Client: My target is a Sesamum disease resistance R13L4/SHOC-2-like LRR domain-containing protein, possibly just one domain of it: MGLQGTIAREIGNLSFLAYLDLSNNSFTGLIPNEIGNLIRLHTLKMYYNKLSGHIPNNIGFLRKLERLSLTGNQLSGTLPLDICQHLPALEYLSLSFNELSGNIPTSISMCAKLKVLSLSYNSFSGCIPMAIGNLTQLQTSI

The starting design is a 65-residue minibinder: MAKYKPRIVTIDGKTYRLPVLDDETLRKIAAGEEKLGPDDVQVLTDDPDLIRQFIEEEPFPELID

The two are predicted to dock like this:
């Protein structure tokens, strides 16, 4: 039996947090916009819950964020258009198994440190932007 | 599988097959000759902590002997 209920907006008052893992629970409702107040956060994991609604645009305030994992929820809407412009440290982005829609923004190529990307099993339309191919060249073993 | 070149990794004594696009497909994408679909997964790193997290969170890694 995991944790239940919603994520309280007061979580944004814990501005000292560098690591937050609420994964593998039964949290419902929205990711509060106040998550963007956690400006020291380098790791945010909330995978395998019942979270719904949009990914808040305020996640772009987390300039130290290295790992973002929201896989296995009921999140909907589009990716923030400028997600990578505001997340220069991002190395790990996992949003698989949600209900996200729209196009994957071309700005995703601006995540210059991105090493793991998983967007599978959503409702995205179109193709992954061509610029993402330049990111994959950094780890090719020849 | 023409599109993927499986990457074999050993993490904590267990061996996994990870989906990685092959070099020819990556070259075609960079040249504008082919497009990735939204279901295409890419693991780019040798960092065992990031690979371990990917294996923990995603169903795509295939445990093999």
């Amino acid at each position: 039996m995991g944790l239940q209920g919603t994520i309280a907006r007061e979580i944004g008052n814990l501005s000292f947090l560098a690591y937050l893992d609420l994964s593998n629970n039964s949290f419902t409702g929205l990711i509060p916009n106040e998550i963007g107040n956690l400006i020291r956060l380098h790791t945010l994991k909330m995978y395998y819950n019942k979270l719904s609604g949009h990914i808040p645009n305020n996640i772009g305030f987390l300039r130290k964020l290295e790992r973002l994992s929201l896989t296995g929820n009921q999140l909907s809407g589009t990716l923030p258009l400028d997600i990578c412009q505001h997340l220069p440290a991002l190395e790990y982005l996992s949003l698989s198994f949600n209900e996200l829609s729209g196009n994957i923004p071309t700005s995703i190529s601006m995540c210059a440190k991105l090493k793991v990307l998983s967007l599978s099993y959503n409702s995205f339309s179109g193709c992954i932007p061509m610029a993402i191919g330049n990111l994959t060249q950094l780890q090719t073993s020849i | 599988m023409a599109k993927y070149k499986p990457r074999i990794v050993t993490i904590d004594g267990k061996t996994y097959r990870l989906p990685v696009l092959d070099d020819e497909t990556l070259r075609k994408i960079a040249a504008g000759e082919e497009k990735l679909g939204p279901d295409d997964v890419q693991v780019l790193t040798d960092d065992p902590d990031l690979i371990r997290q990917f294996i923990e969170e995603e169903p795509f890694p295939e445990l093999i002997d």

Where does it sit?

Consultant: Across the target's strands and neighbouring loops. A binder loop makes backbone hydrogen bonds with target K115, L117 and I128. The binder's second helix lies against target K45, Y47, R67 and Y92, and the loop after it reaches target F97 and Y121. All these structures are models, and every binding outcome is predicted from them, not measured. Each trial makes swaps in the reference, the best binder so far.

Client: What happens with Q42I and E58N?

Consultant: Binder Q42 pairs its backbone with target L117, while E58 hydrogen-bonds to target T71, S94, S96 and S118. Predicted affinity increases, making this the reference. I42 keeps the pairing and adds side-chain packing against L117, whereas N58 only grazes its surroundings. The hydrophobic contact may help, as may removing a partly buried charge; the trial cannot separate them.

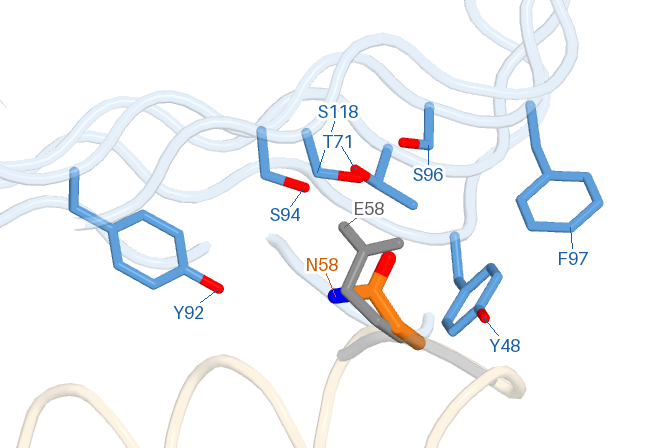
E58N near target T71, S94, S96 and S118, with the old side chain gray, the new one orange and target residues blue. These views use one predicted model apiece and draw its polar contacts as dashes; a bond that most other predictions lack is treated as absent in the text.

Client: And E56M with P59F?

Consultant: Binder E56 hydrogen-bonds to target Y47, and P59 rests against target F97. The variant ranks lower. M56 only brushes Y47, F59 finds no stable partner, and binder F60 loses its packing too. Proline's rigidity may be what positions this loop, though the lost hydrogen bond could also matter.

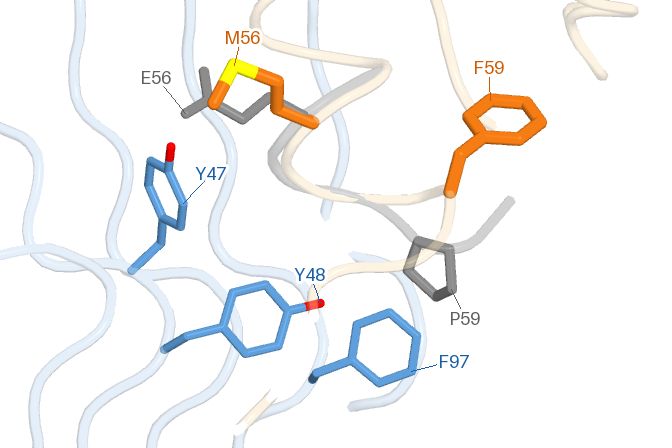
P59F and E56M with target Y47, Y48 and F97.

Client: What about G37P, P38K, I42L and Q53E?

Consultant: Binder G37 and P38 lightly touch the target around I128 and F124, and I42 lies along target L117. Q53 leans on target K45 and Y92 and hydrogen-bonds to R67. This is a predicted loss. No reliable pose emerges, so there are no new contacts to explain it.

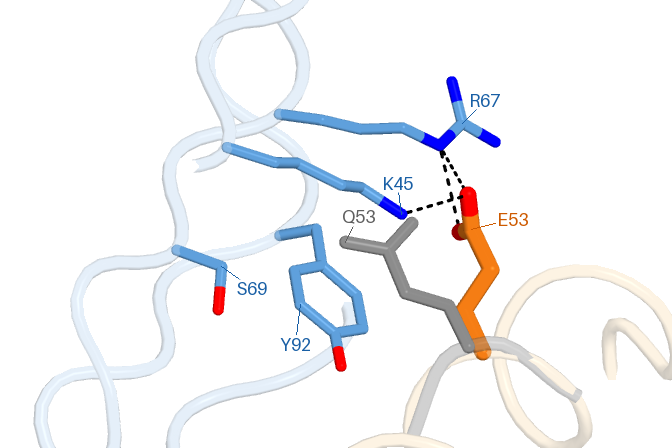
Q53E with target K45, R67, S69 and Y92.

Client: How do A30H and V43I fare?

Consultant: Binder A30 skims target I132 and Q139, and V43 sits against target V116. The modelled interface improves, and both swaps are kept. I43 stays on V116, while H30 merely grazes target M130 and G133. Binder I29 and L44 gain packing against target M130 and L135, so the benefit may be indirect.

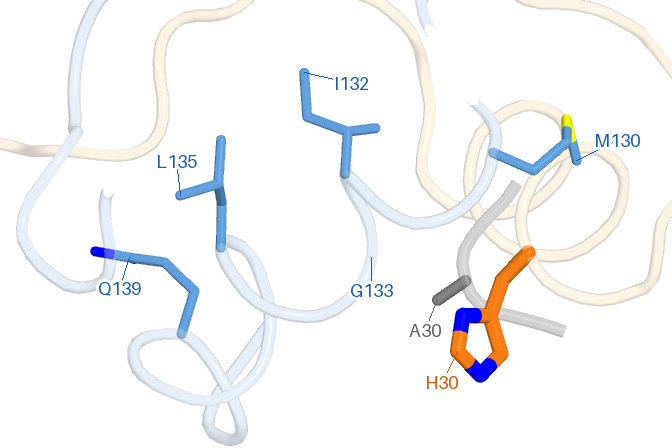
A30H with target M130, I132, G133 and Q139.

Client: And Q53S alone?

Consultant: Binder Q53 still contacts target K45, R67 and Y92. Predicted affinity is essentially unchanged, so the reference stands. Serine gives up R67 but hydrogen-bonds to K45 and, through its backbone, Y92, while binder F54 loses packing on Y92. These changes probably cancel.

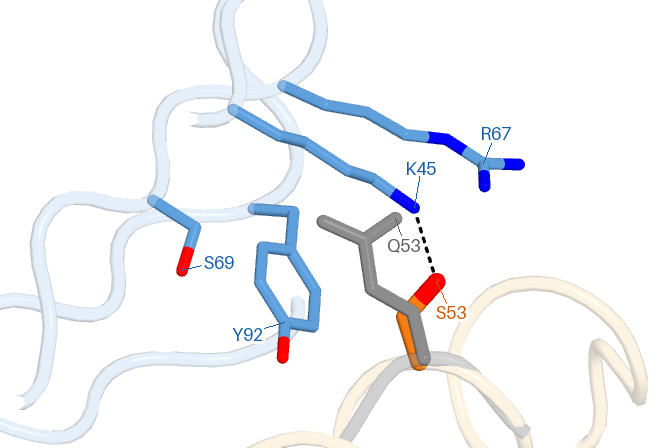
Q53S with target K45, R67, S69 and Y92.

Client: What does L44E do?

Consultant: Binder L44 pairs its backbone with target K115 and nestles against target L135 and Q139. Predicted affinity decreases. Glutamate keeps only the pairing, and binder I29 and I42 lose packing as well. In this setting, a charge seems a poor substitute for leucine's hydrophobic contact.

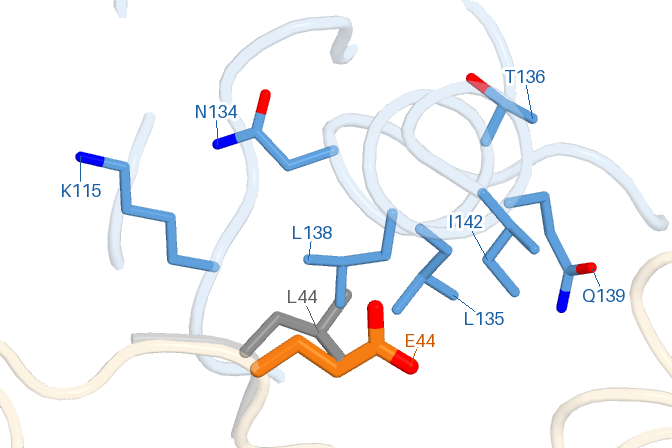
L44E with target K115, L135 and Q139.

Client: Suppose L44E comes with L18I, I29F and P48E?

Consultant: Binder L44 has those same partners, I29 touches target M130, and L18 and P48 have no steady contact. The combination is superior by the score and becomes the reference. E44 again keeps only its backbone pairing, and I18 and E48 remain free of the target. F29 settles on target I108 and S109, while binder L36 leaves target I128 for I104, I108 and L117. This repacking may offset the lost leucine, but no single swap can take the credit.

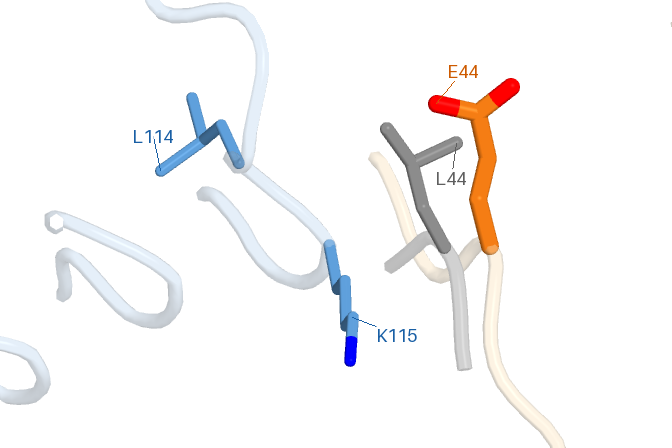
L44E with target L114 and K115, the old binder overlaid on the new pose.

Client: What about V41T and E57V?

Consultant: Binder V41 brushes target L117, S118 and S120. E57 hydrogen-bonds to target S69, T71, Y92 and S94, and through its backbone to Y48. The predicted loss is large, with no dependable pose. Valine cannot make those side-chain hydrogen bonds, so E57V is the likelier cause, though it is not isolated.

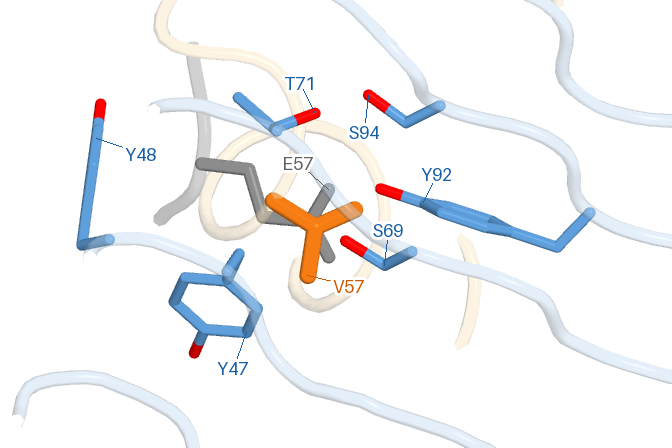
E57V with target Y48, S69, T71, Y92 and S94, the variant overlaid on the earlier pose.

Client: And R17H with N58Y?

Consultant: Binder R17 has no lasting contact, and N58 now hydrogen-bonds to target S96. The modelled interface deteriorates. H17 stays clear, while Y58 packs against target F97 and hydrogen-bonds to S120. The pose shifts, taking binder F29 off target I108 and S109. Tyrosine may be too bulky here despite its new contacts.

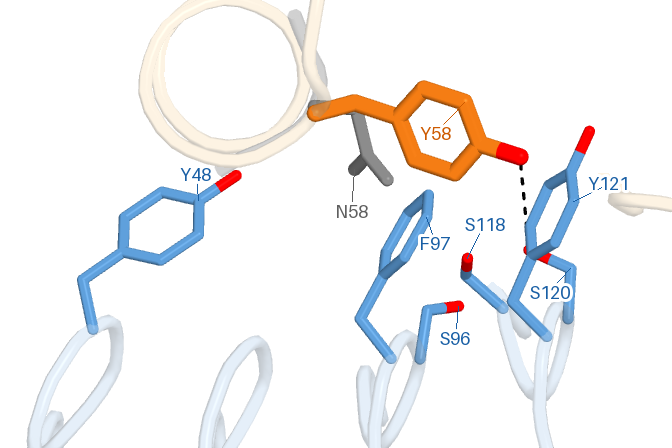
N58Y with target S96, F97 and S120, the old binder overlaid on the new pose.

Client: How does D40Q turn out?

Consultant: Binder D40 only skims target L117, S118 and L119. The swap ranks lower. Glutamine's contacts are similarly faint, but binder E57 and N58 lose their hydrogen bonds to target T71 and S96. The local contacts do not explain this; perhaps aspartate helps shape the loop.

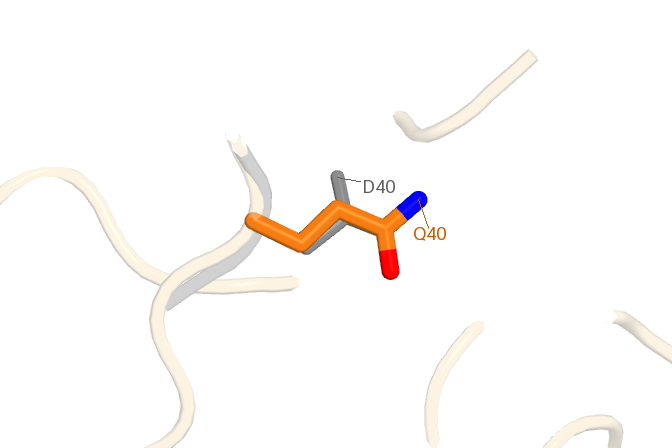
D40Q, with no target residue near enough to draw.

Client: What about M1F, R17F, F29M and I42T?

Consultant: Binder M1 and R17 lack steady contacts, F29 rests on target I108 and S109, and I42 lies along target L117. Predicted affinity decreases sharply, and no convincing pose is found. Two hydrophobic contacts are altered at once, which plausibly weakens the loop's anchoring.

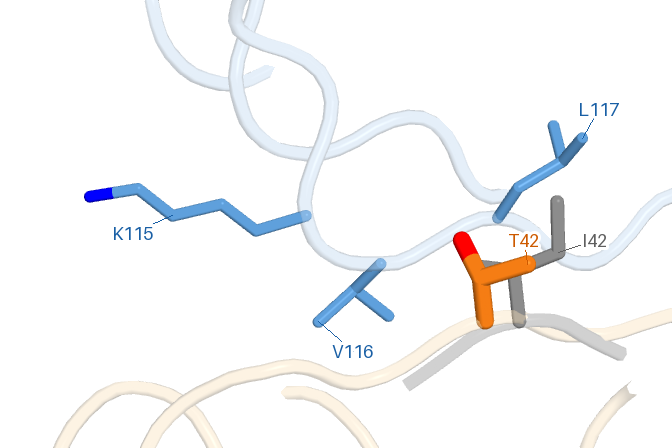
I42T with target K115, V116 and L117, the variant overlaid on the earlier pose.

Client: And L50F?

Consultant: Binder L50 lies against target R67, Y92 and K115. The ranking holds about level, so leucine stays. Phenylalanine keeps R67 and Y92 and trades K115 for target E91 and V116. This patch apparently accepts either hydrophobic shape.

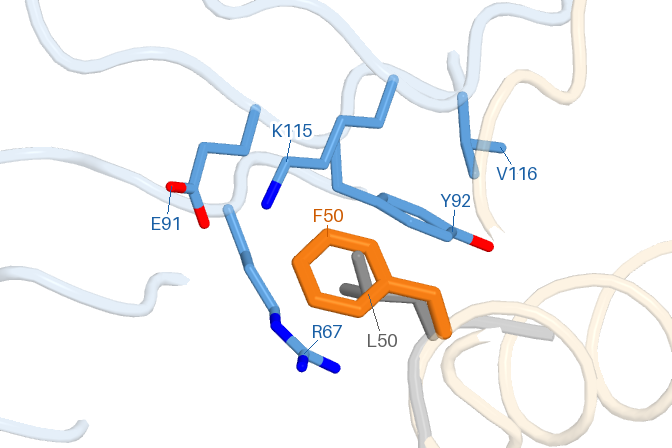
L50F with target R67, E91, Y92, K115 and V116.

Client: What does Q53S do on the current reference?

Consultant: Binder Q53 touches target K45, R67 and Y92 as before. The result is a predicted gain, and this becomes the reference. S53 again hydrogen-bonds to K45 and Y92. Farther away, binder F29 moves onto target P129 and M130, and binder K35 regains target C127. The local bonds match the earlier Q53S trial, so the benefit probably depends on how the rest of the binder settles.

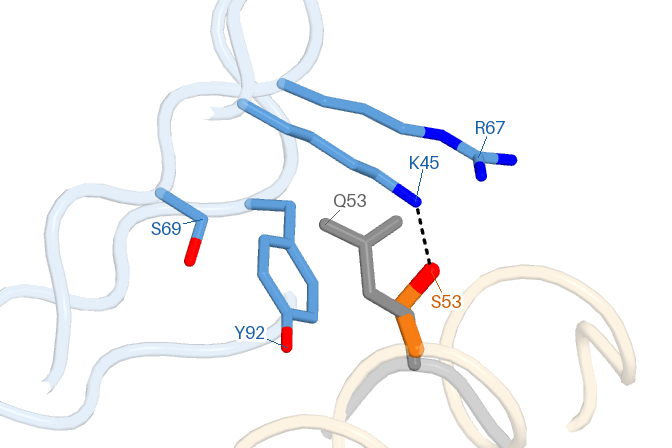
Q53S on this reference, with target K45, R67, S69 and Y92.

Client: What about I42L, E57M, P59V and F60R?

Consultant: Binder I42 contacts target L117 and I128. E57 now forms a salt bridge with target K45 alongside hydrogen bonds to S69 and Y92. P59 and F60 rest on target F97, with F60 also reaching S120 and Y121. The variant is far inferior by the score and has no trustworthy pose. Disturbing polar and hydrophobic anchors together is probably too much.

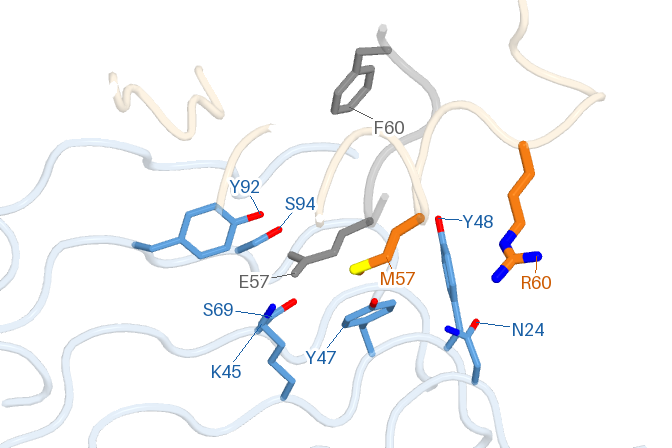
E57M and F60R with target K45, Y47, S69 and Y92, the variant overlaid on the earlier pose.

Client: And D49E with P59G?

Consultant: Binder D49 just brushes target R67, and P59 sits against target F97. Predicted affinity decreases. E49 gains a salt bridge with R67, but G59 and binder F60 both lose F97, and binder S53 loses its bond to target K45. As with P59F, replacing proline may loosen the loop, here outweighing the new charge pair.

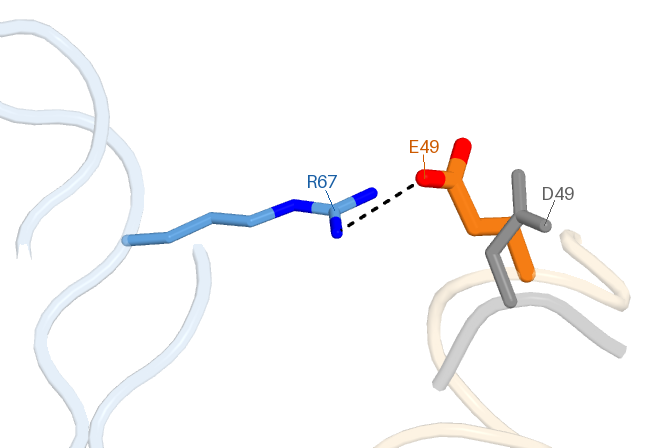
D49E with target R67.

Client: How about F29P and E44R?

Consultant: Binder F29 lies on target P129 and M130, and E44 pairs its backbone with target K115. The modelled interface deteriorates greatly. R44 keeps the pairing and adds packing against target L135 and T136, but P29 holds no steady contact. Losing the ring is the likelier cause, and proline may also distort the first helix.

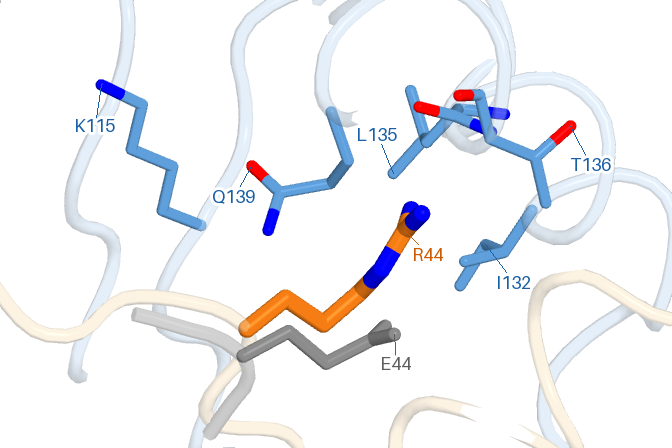
E44R with target K115, L135 and T136.

Client: And F29M alone?

Consultant: The reference's F29 covers target P129 and M130. This ranks far lower. Methionine only grazes M130, suggesting that a flexible chain cannot replace the broad ring in this pose. It also supports suspecting position 29 in the earlier F29M and F29P combinations.

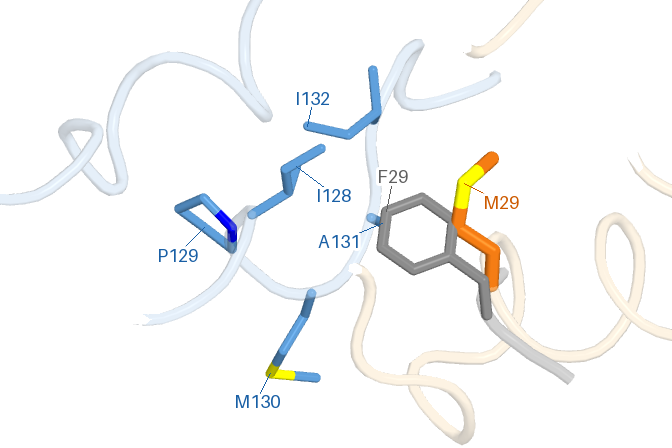
F29M with target I128, P129, M130 and A131.

Client: Which design comes out best overall?

Consultant: The one carrying L18I, I29F, A30H, Q42I, V43I, L44E, P48E, Q53S and E58N. It ranks far higher than the start, with a confidently predicted interface.

Its sequence is: MAKYKPRIVTIDGKTYRIPVLDDETLRKFHAGEEKLGPDDVIIETDDEDLIRSFIEENPFPELID

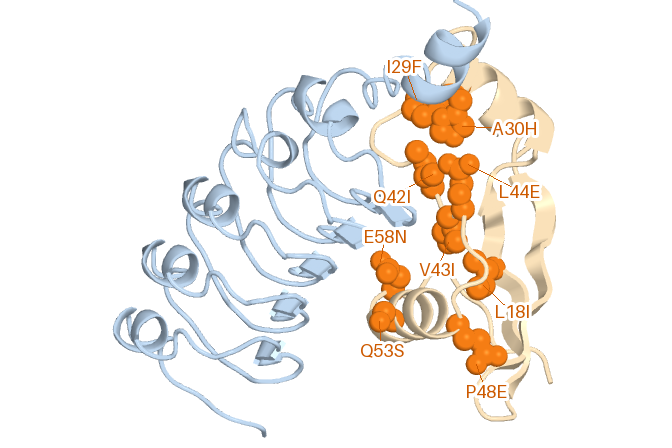
The final complex, with the target pale blue, the binder pale orange and side chains that differ from the start as orange spheres.

Client: So what does this target want from a binder?

Consultant: The predictions favor a loop whose backbone pairs with target I128, L117 and K115 through binder positions 36, 42 and 44. Hydrophobic side chains accompany it: L36 on target I128, I42 on L117 and I43 on V116. Binder position 29 favors phenylalanine against target P129 and M130, the clearest single-swap result.

Around target Y92, they favor leucine or phenylalanine at binder position 50, serine at 53 depending on context, and glutamate at 57 to engage target K45, S69 and Y92. Binder P59 and F60 cover target F97. The evidence for 42, 43, 57, 59 and 60 comes from combined swaps, so it is less certain.

The predictions disfavor methionine or proline at binder position 29 and glutamine at 40. More tentatively, avoid a hydrophobic residue at 57, a bulky ring at 58, and replacing I42 or P59.